# Designing a nanobody against ribosomal protein uL23

The target is bacterial large ribosomal subunit protein uL23: MSKLAQDIIIRPIISEASMDGMADRKYSFEVAKDANKIEIANAVEKLFNVKVKKVNTVNCKGKLRRYGMYQGYTSSWKKAIVTLTADSKTIEFFDGLM

The starting nanobody, numbered sequentially rather than by an antibody scheme, is: DVQLVESGGGLVQPGGSLRLSCAASGFTINDYLMGWFRQAPGKEREFIGAIIVSVDWKFYAVSEWGRFTISRDNSKNTLYLQMNSLRPEDTAVYYCAAQNLQPTESRRSPTYWGQGTLVTVSS

Computed backbone of the complex, before any changes:
């Protein structure tokens, strides 16, 4: 079954690293764990009306082993780094300071 | 003339609620990505949340989970931010922002900003 674009793209990721990538036409999103790169690219294009060049995905694990007090895992999640084509408009909204 | 005018800021006590408005002119908000940012003195501008108005798809910064809600009224061409359970740390100038999502011949789609409305949370 096809998923709605808003079910695939959960939220943008705003951090110092992801904001640096915005100057290179790269935008990071939390995405549905079962979404593949084609689905992610299509969803971003539909939601933001942009042209996607490529998608890189990262499976992010919950955190525990790196902290000695807390004894649970946060939920795992999937990150997508979306690169836009050179002729695409940008999502300047997330540049925040421009 | 694209213009965004925020209003509804003011002084509110901790635990209180406040509803901000962002009146848009020169464009129809339905064609836009609309959102809210804030900037406390001495800090970087912080994303709060946004809406793709045409599909009513809302997304929020993780840190604002549950307290802030974005809504809009297309007939008034206005975006809203409902803020509940306010804390002194929420003191900031709150900005409305808009970016055109419709296809254009131009590859530039600038973000338009309002001038901001001050929210002060203090006893």
């Amino acid at each position: 079954m096809s998923k709605l674009a808003q079910d695939i793209i959960i939220r943008p990721i705003i951090s110092e690293a992801s904001m640096d990538g915005m100057a290179d036409r790269k935008y990071s999103f939390e995405v549905a764990k079962d979404a593949n790169k084609i689905e992610i690219a299509n969803a971003v294009e539909k939601l933001f009306n942009v042209k996607v060049k490529k998608v890189n995905t990262v499976n992010c694990k919950g955190k525990l082993r790196r902290y000695g007090m807390y004894q649970g895992y946060t939920s795992s999640w999937k990150k997508a780094i979306v690169t836009l084509t050179a002729d695409s408009k940008t999502i300047e909204f997330f540049d925040g300071l421009m | 003339d694209v213009q965004l005018v925020e209003s509804g800021g003011g002084l509110v006590q901790p635990g209180g609620s406040l509803r901000l408005s962002c009146a848009a002119s020169g464009f129809t908000i339905n064609d836009y990505l609309m959102g809210w940012f804030r900037q406390a003195p001495g800090k970087e501008r912080e994303f709060i949340g946004a809406i793709i108005v045409s599909v009513d798809w809302k997304f929020y910064a993780v840190s604002e989970w549950g307290r802030f809600t974005i809504s809009r009224d297309n007939s008034k061409n206005t975006l809203y931010l409902q803020m509940n359970s306010l804390r002194p740390e929420d003191t900031a100038v709150y900005y409305c922002a808009a970016q055109n999502l419709q296809p254009t011949e131009s590859r530039r789609s600038p973000t338009y900003w309002g001038q901001g409305t001050l929210v002060t949370v203090s006893s």

All structures and outcomes here are computed, not measured, and real binding may differ.

## Trial 1: N100D/Q102T/P110L

In the binder's CDR3 loop, Q102 makes a backbone hydrogen bond to target K89, while N100 and P110 only graze target K89 and E92, respectively. What does N100D/Q102T/P110L do?

Result: Predicted affinity is about level, and the starting design remains the running best. The bond at 102 disappears, as do backbone bonds from binder Y60 and L101 to target R11 and K89, apparently at little net cost.

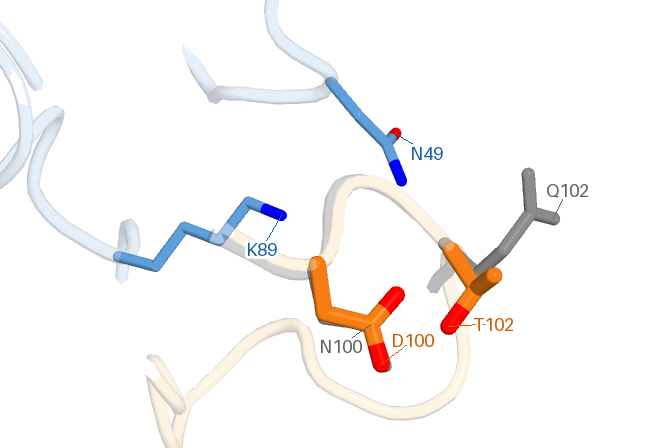
Q102T and N100D near target N49 and K89, with old side chains gray, new ones orange and target residues blue. These views use one predicted model apiece and draw its polar contacts as dashes; the discussion ignores those that don't recur across predictions.

## Trial 2: W57K

Binder W57, in CDR2, rests against target Q6, I9 and L47. What happens when W57K trades its broad ring for a flexible, positive chain?

Result: Predicted affinity rises, and W57K is carried forward. K57 still contacts target Q6 and hydrogen-bonds to the backbone of Q6 and I9, while binder T111 gains a backbone bond to target E92. A slender hydrogen-bond donor may suit this accessible backbone better than a ring.

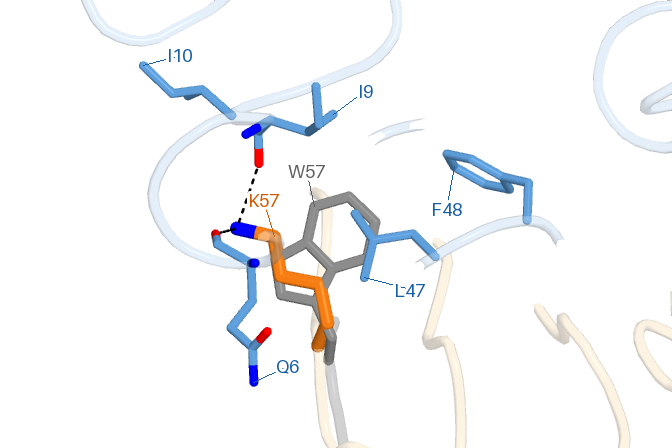
W57K beside target Q6, I9, I10, L47 and F48.

## Trial 3: A98S/Q99F/S109N

In CDR3, binder Q99 hydrogen-bonds to the backbone of target T90, E92 and F93. Binder A98 brushes target F93, and binder S109 brushes target K89 and E92. How does A98S/Q99F/S109N fare?

Result: Predicted affinity falls, so the running best stands. F99 keeps the packing against target I91, E92 and F93, but its hydrogen bonds are gone, as are backbone bonds from binder N100 and L101. Losing that polar network is a plausible cause, though no substitution is isolated.

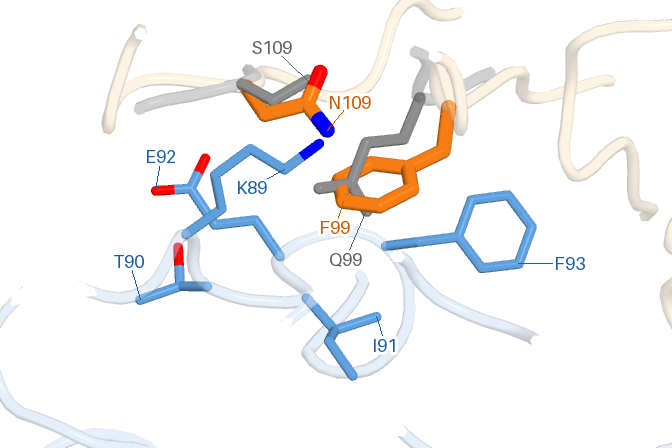
Q99F and S109N along target K89 through F93.

## Trial 4: Q99E/P103I/E105P

Binder Q99 bonds to the target backbone around E92. Further along CDR3, P103 leans on target N49, and E105 has no lasting contact. Which way does Q99E/P103I/E105P move the prediction?

Result: Predicted affinity rises, and all three join the running best. E99 keeps the bonds to target E92 and F93, and I103 makes backbone bonds to target N49 and K89. P105 lies against target N49, V50 and K51 and pairs its backbone with that of K89.

Elsewhere, binder V55 and K57 gain contacts with target Q6 and I10, respectively, while binder Y60, V62 and N100 lose contacts. Moving the proline may reshape CDR3 to meet two target loops, but the credit belongs to the group.

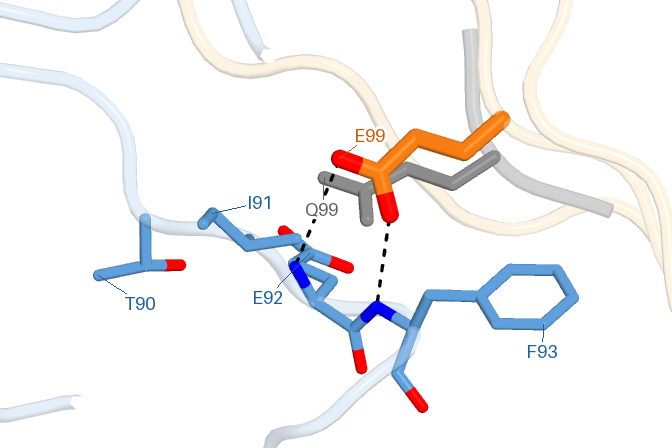
Q99E beside target T90, I91, E92 and F93.

## Trial 5: E99K

Binder E99 fits against target I91, E92 and F93, bonding to the backbone of the last two. What follows when E99K reverses its charge?

Result: Predicted affinity falls sharply, with no reliable complex modelled, so E99 stays. Lysine is longer and its charged tip cannot accept hydrogen bonds, which may matter where glutamine and glutamate both engage the backbone.

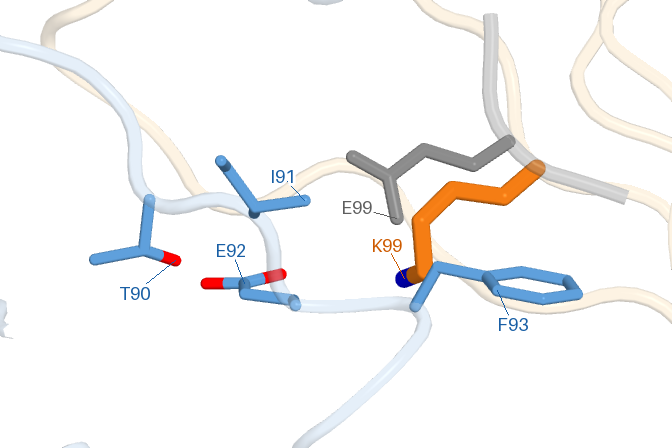
E99K with target T90 through F93.

## Trial 6: P105A

Binder P105 touches target N49, V50 and K51 and shares a backbone bond with K89. What does removing its ring through P105A do?

Result: Predicted affinity falls, and proline is kept. A105 has no persistent contact, binder I103 loses its bond to target K89, and binder R108 stops packing against target E92. The ring probably supplies both contact surface and loop rigidity.

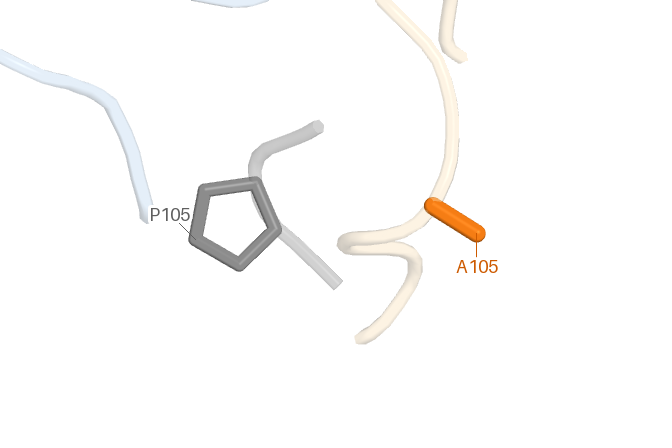
P105A, with the old binder laid onto the new pose and no target residue near enough to draw.

## Trial 7: F59L

Binder F59, in CDR2, lies along the target strand at I10, R11 and P12. How does the smaller, still hydrophobic side chain of F59L compare?

Result: Predicted affinity rises, making this the running best. L59 keeps contact with target P12 and reaches F48, although binder K57 loses its bond to target I10. Branched leucine may fit better between strand and helix.

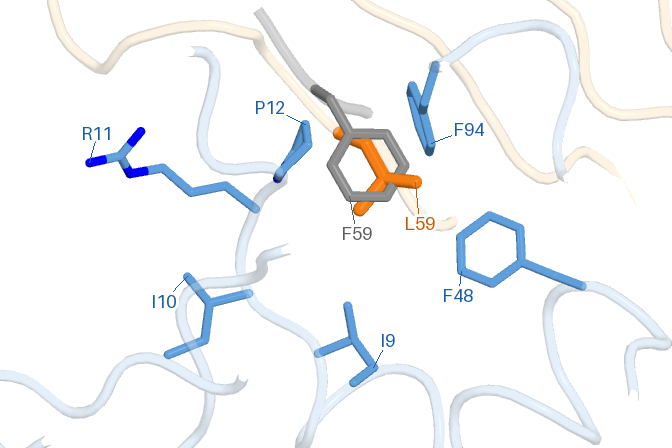
F59L among target I9 through P12, F48 and F94.

## Trial 8: G35E/S106R/T111N

Binder G35, in CDR1, grazes target F93. In CDR3, S106 lightly meets target K51 and D87, while T111 presses on target F93 and makes a backbone bond to E92. What comes of G35E/S106R/T111N?

Result: A steep fall in predicted affinity leaves the running best unchanged. No trustworthy pose emerges. A charge crowded against target F93 could be responsible, but the three effects cannot be separated.

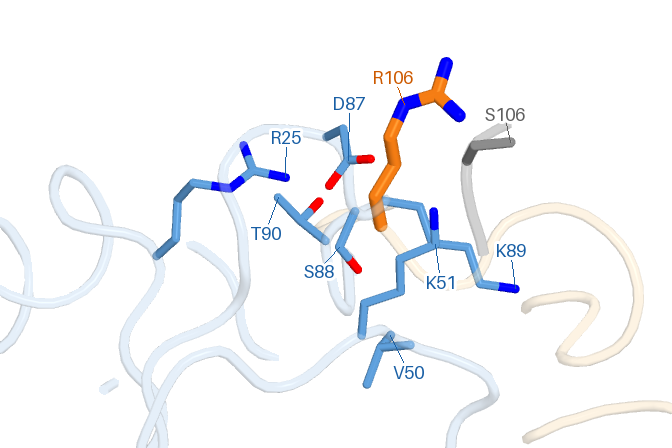
S106R laid onto the earlier pose, near target R25, K51, D87 and K89.

## Trial 9: K57Y/K58T/I103L

Binder K57 bonds to the backbone of target Q6 and I9, its neighbor K58 skims target I10, and binder I103 makes backbone bonds to target N49 and K89. What should we expect from K57Y/K58T/I103L?

Result: Predicted affinity falls a long way, and none is kept. Y57 retains both bonds and touches target L47, but L103 loses the bond to target K89, and binder V55 leaves target Q6. Binder E99, S106 and T111 gain polar interactions, so the contacts do not readily explain so large a fall.

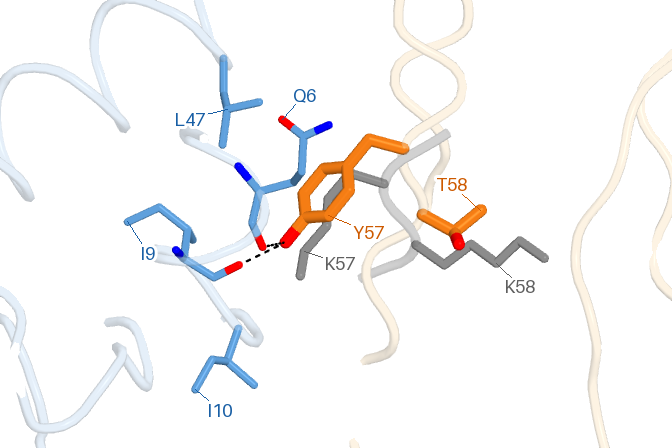
K57Y and K58T near target Q6, I9, I10 and L47.

## Trial 10: L33V

Binder L33, in CDR1, sits against the ring of target F93. L33V shortens it while keeping it hydrophobic. Does that matter?

Result: Predicted affinity falls sharply, without a dependable pose, and L33 stays. Valine may lack the reach to cover target F93, or its branching near the backbone may fit poorly.

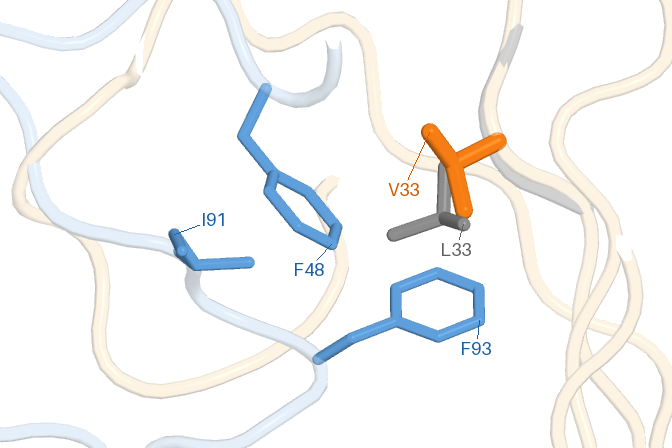
L33V laid onto the earlier pose, with target F48, I91 and F93.

## Trial 11: L59F/S106H/T111V

Binder L59 contacts target P12 and F48, binder S106 grazes target K51 and D87, and binder T111 engages target E92 and F93. Where does L59F/S106H/T111V lead?

Result: Predicted affinity holds roughly steady, so the running best stands. F59 returns to the target strand, H106 bonds to the backbone of target D87, and V111 rests on target E92 and F93. Since leucine alone outperforms phenylalanine at 59, the other substitutions may offset the reversal.

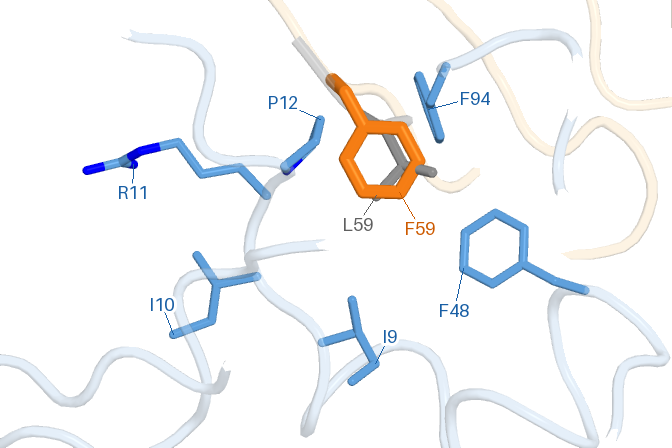
L59F among target I9 through P12, F48 and F94.

## Trial 12: K57Y

Binder K57 touches target Q6 and I10 and bonds to the backbone of Q6 and I9. What does K57Y do on its own?

Result: Predicted affinity falls steeply, and lysine remains. Y57 bonds to target I9 and leans on Q6 and L47. Binder V55, I103 and R108 lose interactions, though binder E99 gains a salt bridge to target K89. Both tryptophan and tyrosine trail lysine, suggesting that charge or slimness matters beyond hydrogen bonding.

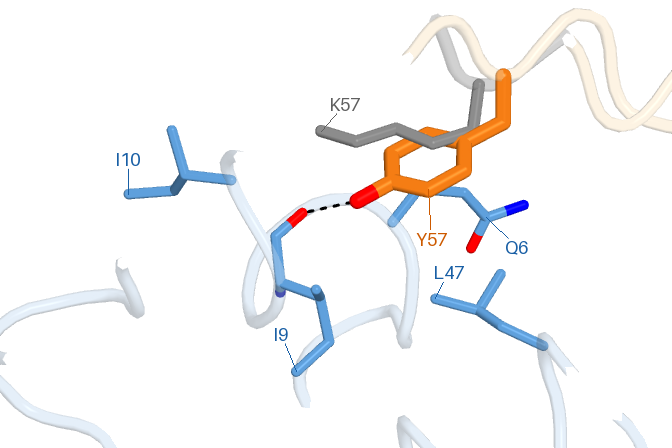
K57Y beside target Q6, I9, I10 and L47.

## Trial 13: G35D/E99D/N100I

Binder G35 and N100 only brush target F93 and K89, respectively, while binder E99 bonds to the backbone of target E92 and F93. How does the design respond to G35D/E99D/N100I?

Result: The variant is dropped, as predicted affinity falls heavily and no credible complex emerges. Aspartate might be too short at 99, or poorly hydrated beside an aromatic ring at 35, but neither idea is tested alone.

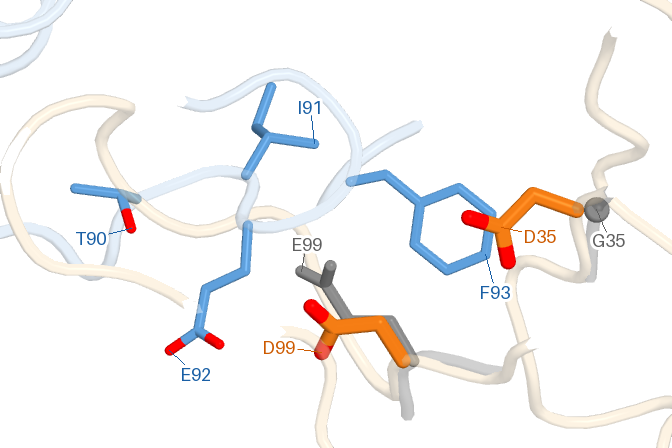
E99D and G35D laid onto the earlier pose, along target T90 through F93.

## Trial 14: P110Y

Binder P110, late in CDR3, hardly reaches target E92. What happens when P110Y puts a large aromatic side chain there?

Result: Predicted affinity falls sharply, with no reliable placement, so P110 stays. Leucine here is tolerated within trial 1, which points to tyrosine's size or shape more than to the loss of proline.

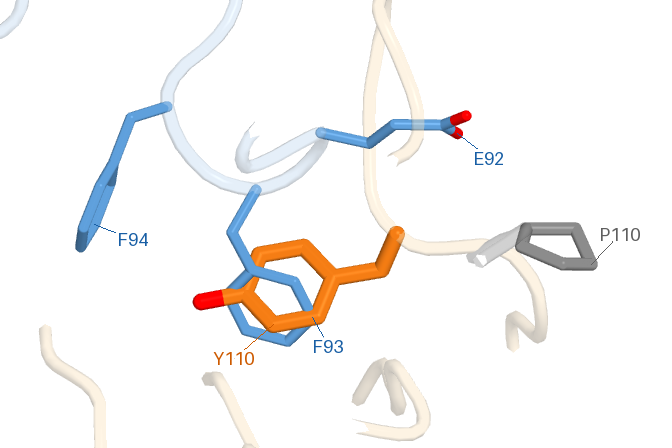
P110Y laid onto the earlier pose, near target E92, F93 and F94.

## Trial 15: L33E

Binder L33 makes a nonpolar contact with target F93. What does L33E, with its longer, acidic side chain, bring?

Result: The fall in predicted affinity is large, no convincing pose is found, and leucine is retained. Burying a carboxylate against the ring is probably costly. Together with valine, this suggests a need for both leucine's shape and its hydrophobicity.

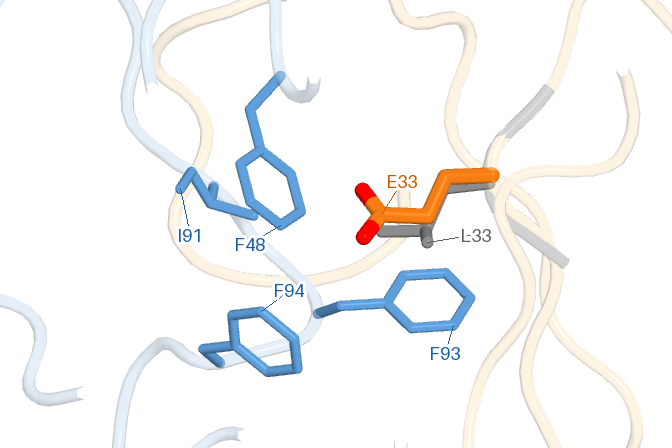
L33E laid onto the earlier pose, with target F48, I91, F93 and F94.

## Trial 16: P105H/R107E/P110L

Binder P105 covers target N49, V50 and K51, while binder R107 and P110 skim target K89 and E92, respectively. How does P105H/R107E/P110L turn out?

Result: Predicted affinity falls, leaving the running best in place. H105 keeps most of proline's contacts but loses target N49. Binder I103 loses its bond to target K89, and binder R108 its salt bridge to target E92. The resemblance to P105A suggests a loosened loop, though the other substitutions may contribute.

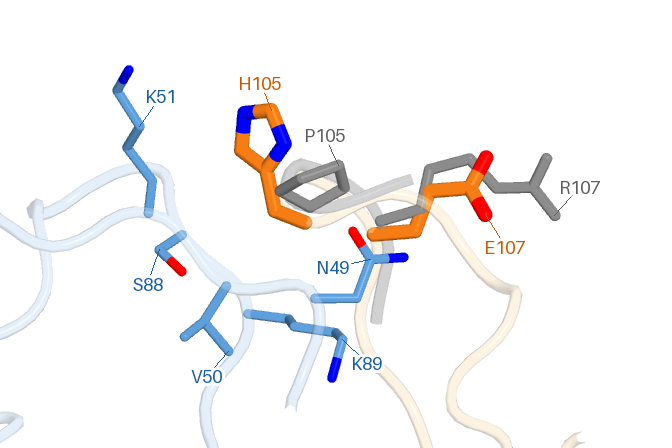
P105H and R107E near target N49, V50, K51, S88 and K89.

## Trial 17: S109F

Binder S109, in CDR3, has only glancing contact with target K89 and E92. What does the bulky, nonpolar S109F do?

Result: Predicted affinity falls steeply, and serine stays. F109 merely grazes target E92, and binder I103 loses its bond to target K89. The loop may be disturbed, but these small contact changes leave the size of the fall unexplained.

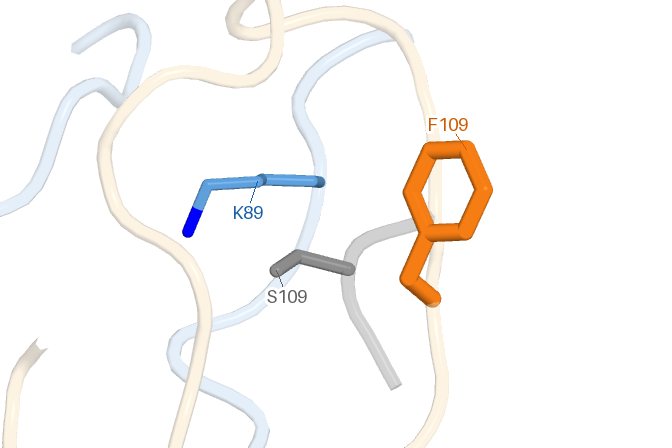
S109F near target K89.

## What this target wants from a binder

The overall best design, from trial 7, carries W57K/F59L/Q99E/P103I/E105P: DVQLVESGGGLVQPGGSLRLSCAASGFTINDYLMGWFRQAPGKEREFIGAIIVSVDKKLYAVSEWGRFTISRDNSKNTLYLQMNSLRPEDTAVYYCAAENLQITPSRRSPTYWGQGTLVTVSS

Its predicted affinity is far above that of the start, and its interface is modelled with moderate confidence.

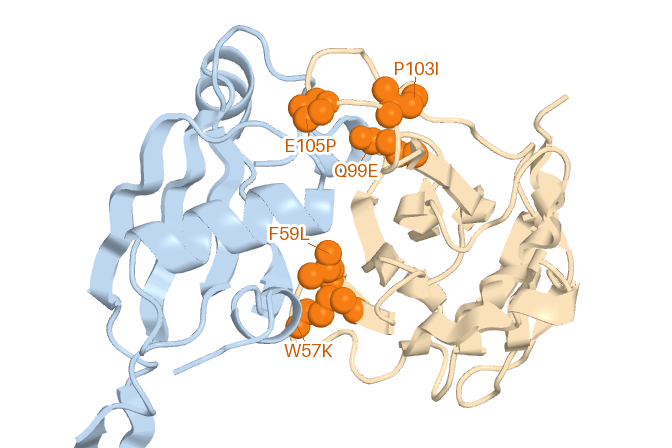
The final complex, with the target pale blue, the binder pale orange and side chains that differ from the start as orange spheres.

The predictions favor a largely hydrophobic pocket around target F93, lined by binder L33, F37, A50, A97 and T111, with leucine preferred at 33. Binder I52, L59 and L101 cover target F48, and leucine beats phenylalanine at 59 when changed alone.

Around this core, they favor side chains that bond to the target's backbone: a slender, positive lysine at binder position 57, and glutamate, or possibly glutamine, at 99. Proline at 105 appears to hold CDR3 where its backbone, including that of I103, can bond to target N49 and K89.

The predictions argue against valine or glutamate at binder position 33, aromatic rings at 57, lysine at 99 and removing proline from 105. Acids at 35 are suspect, though tried only in combination. Large aromatics at 109 and 110 are also disfavored, so a position with little target contact is not necessarily free to change.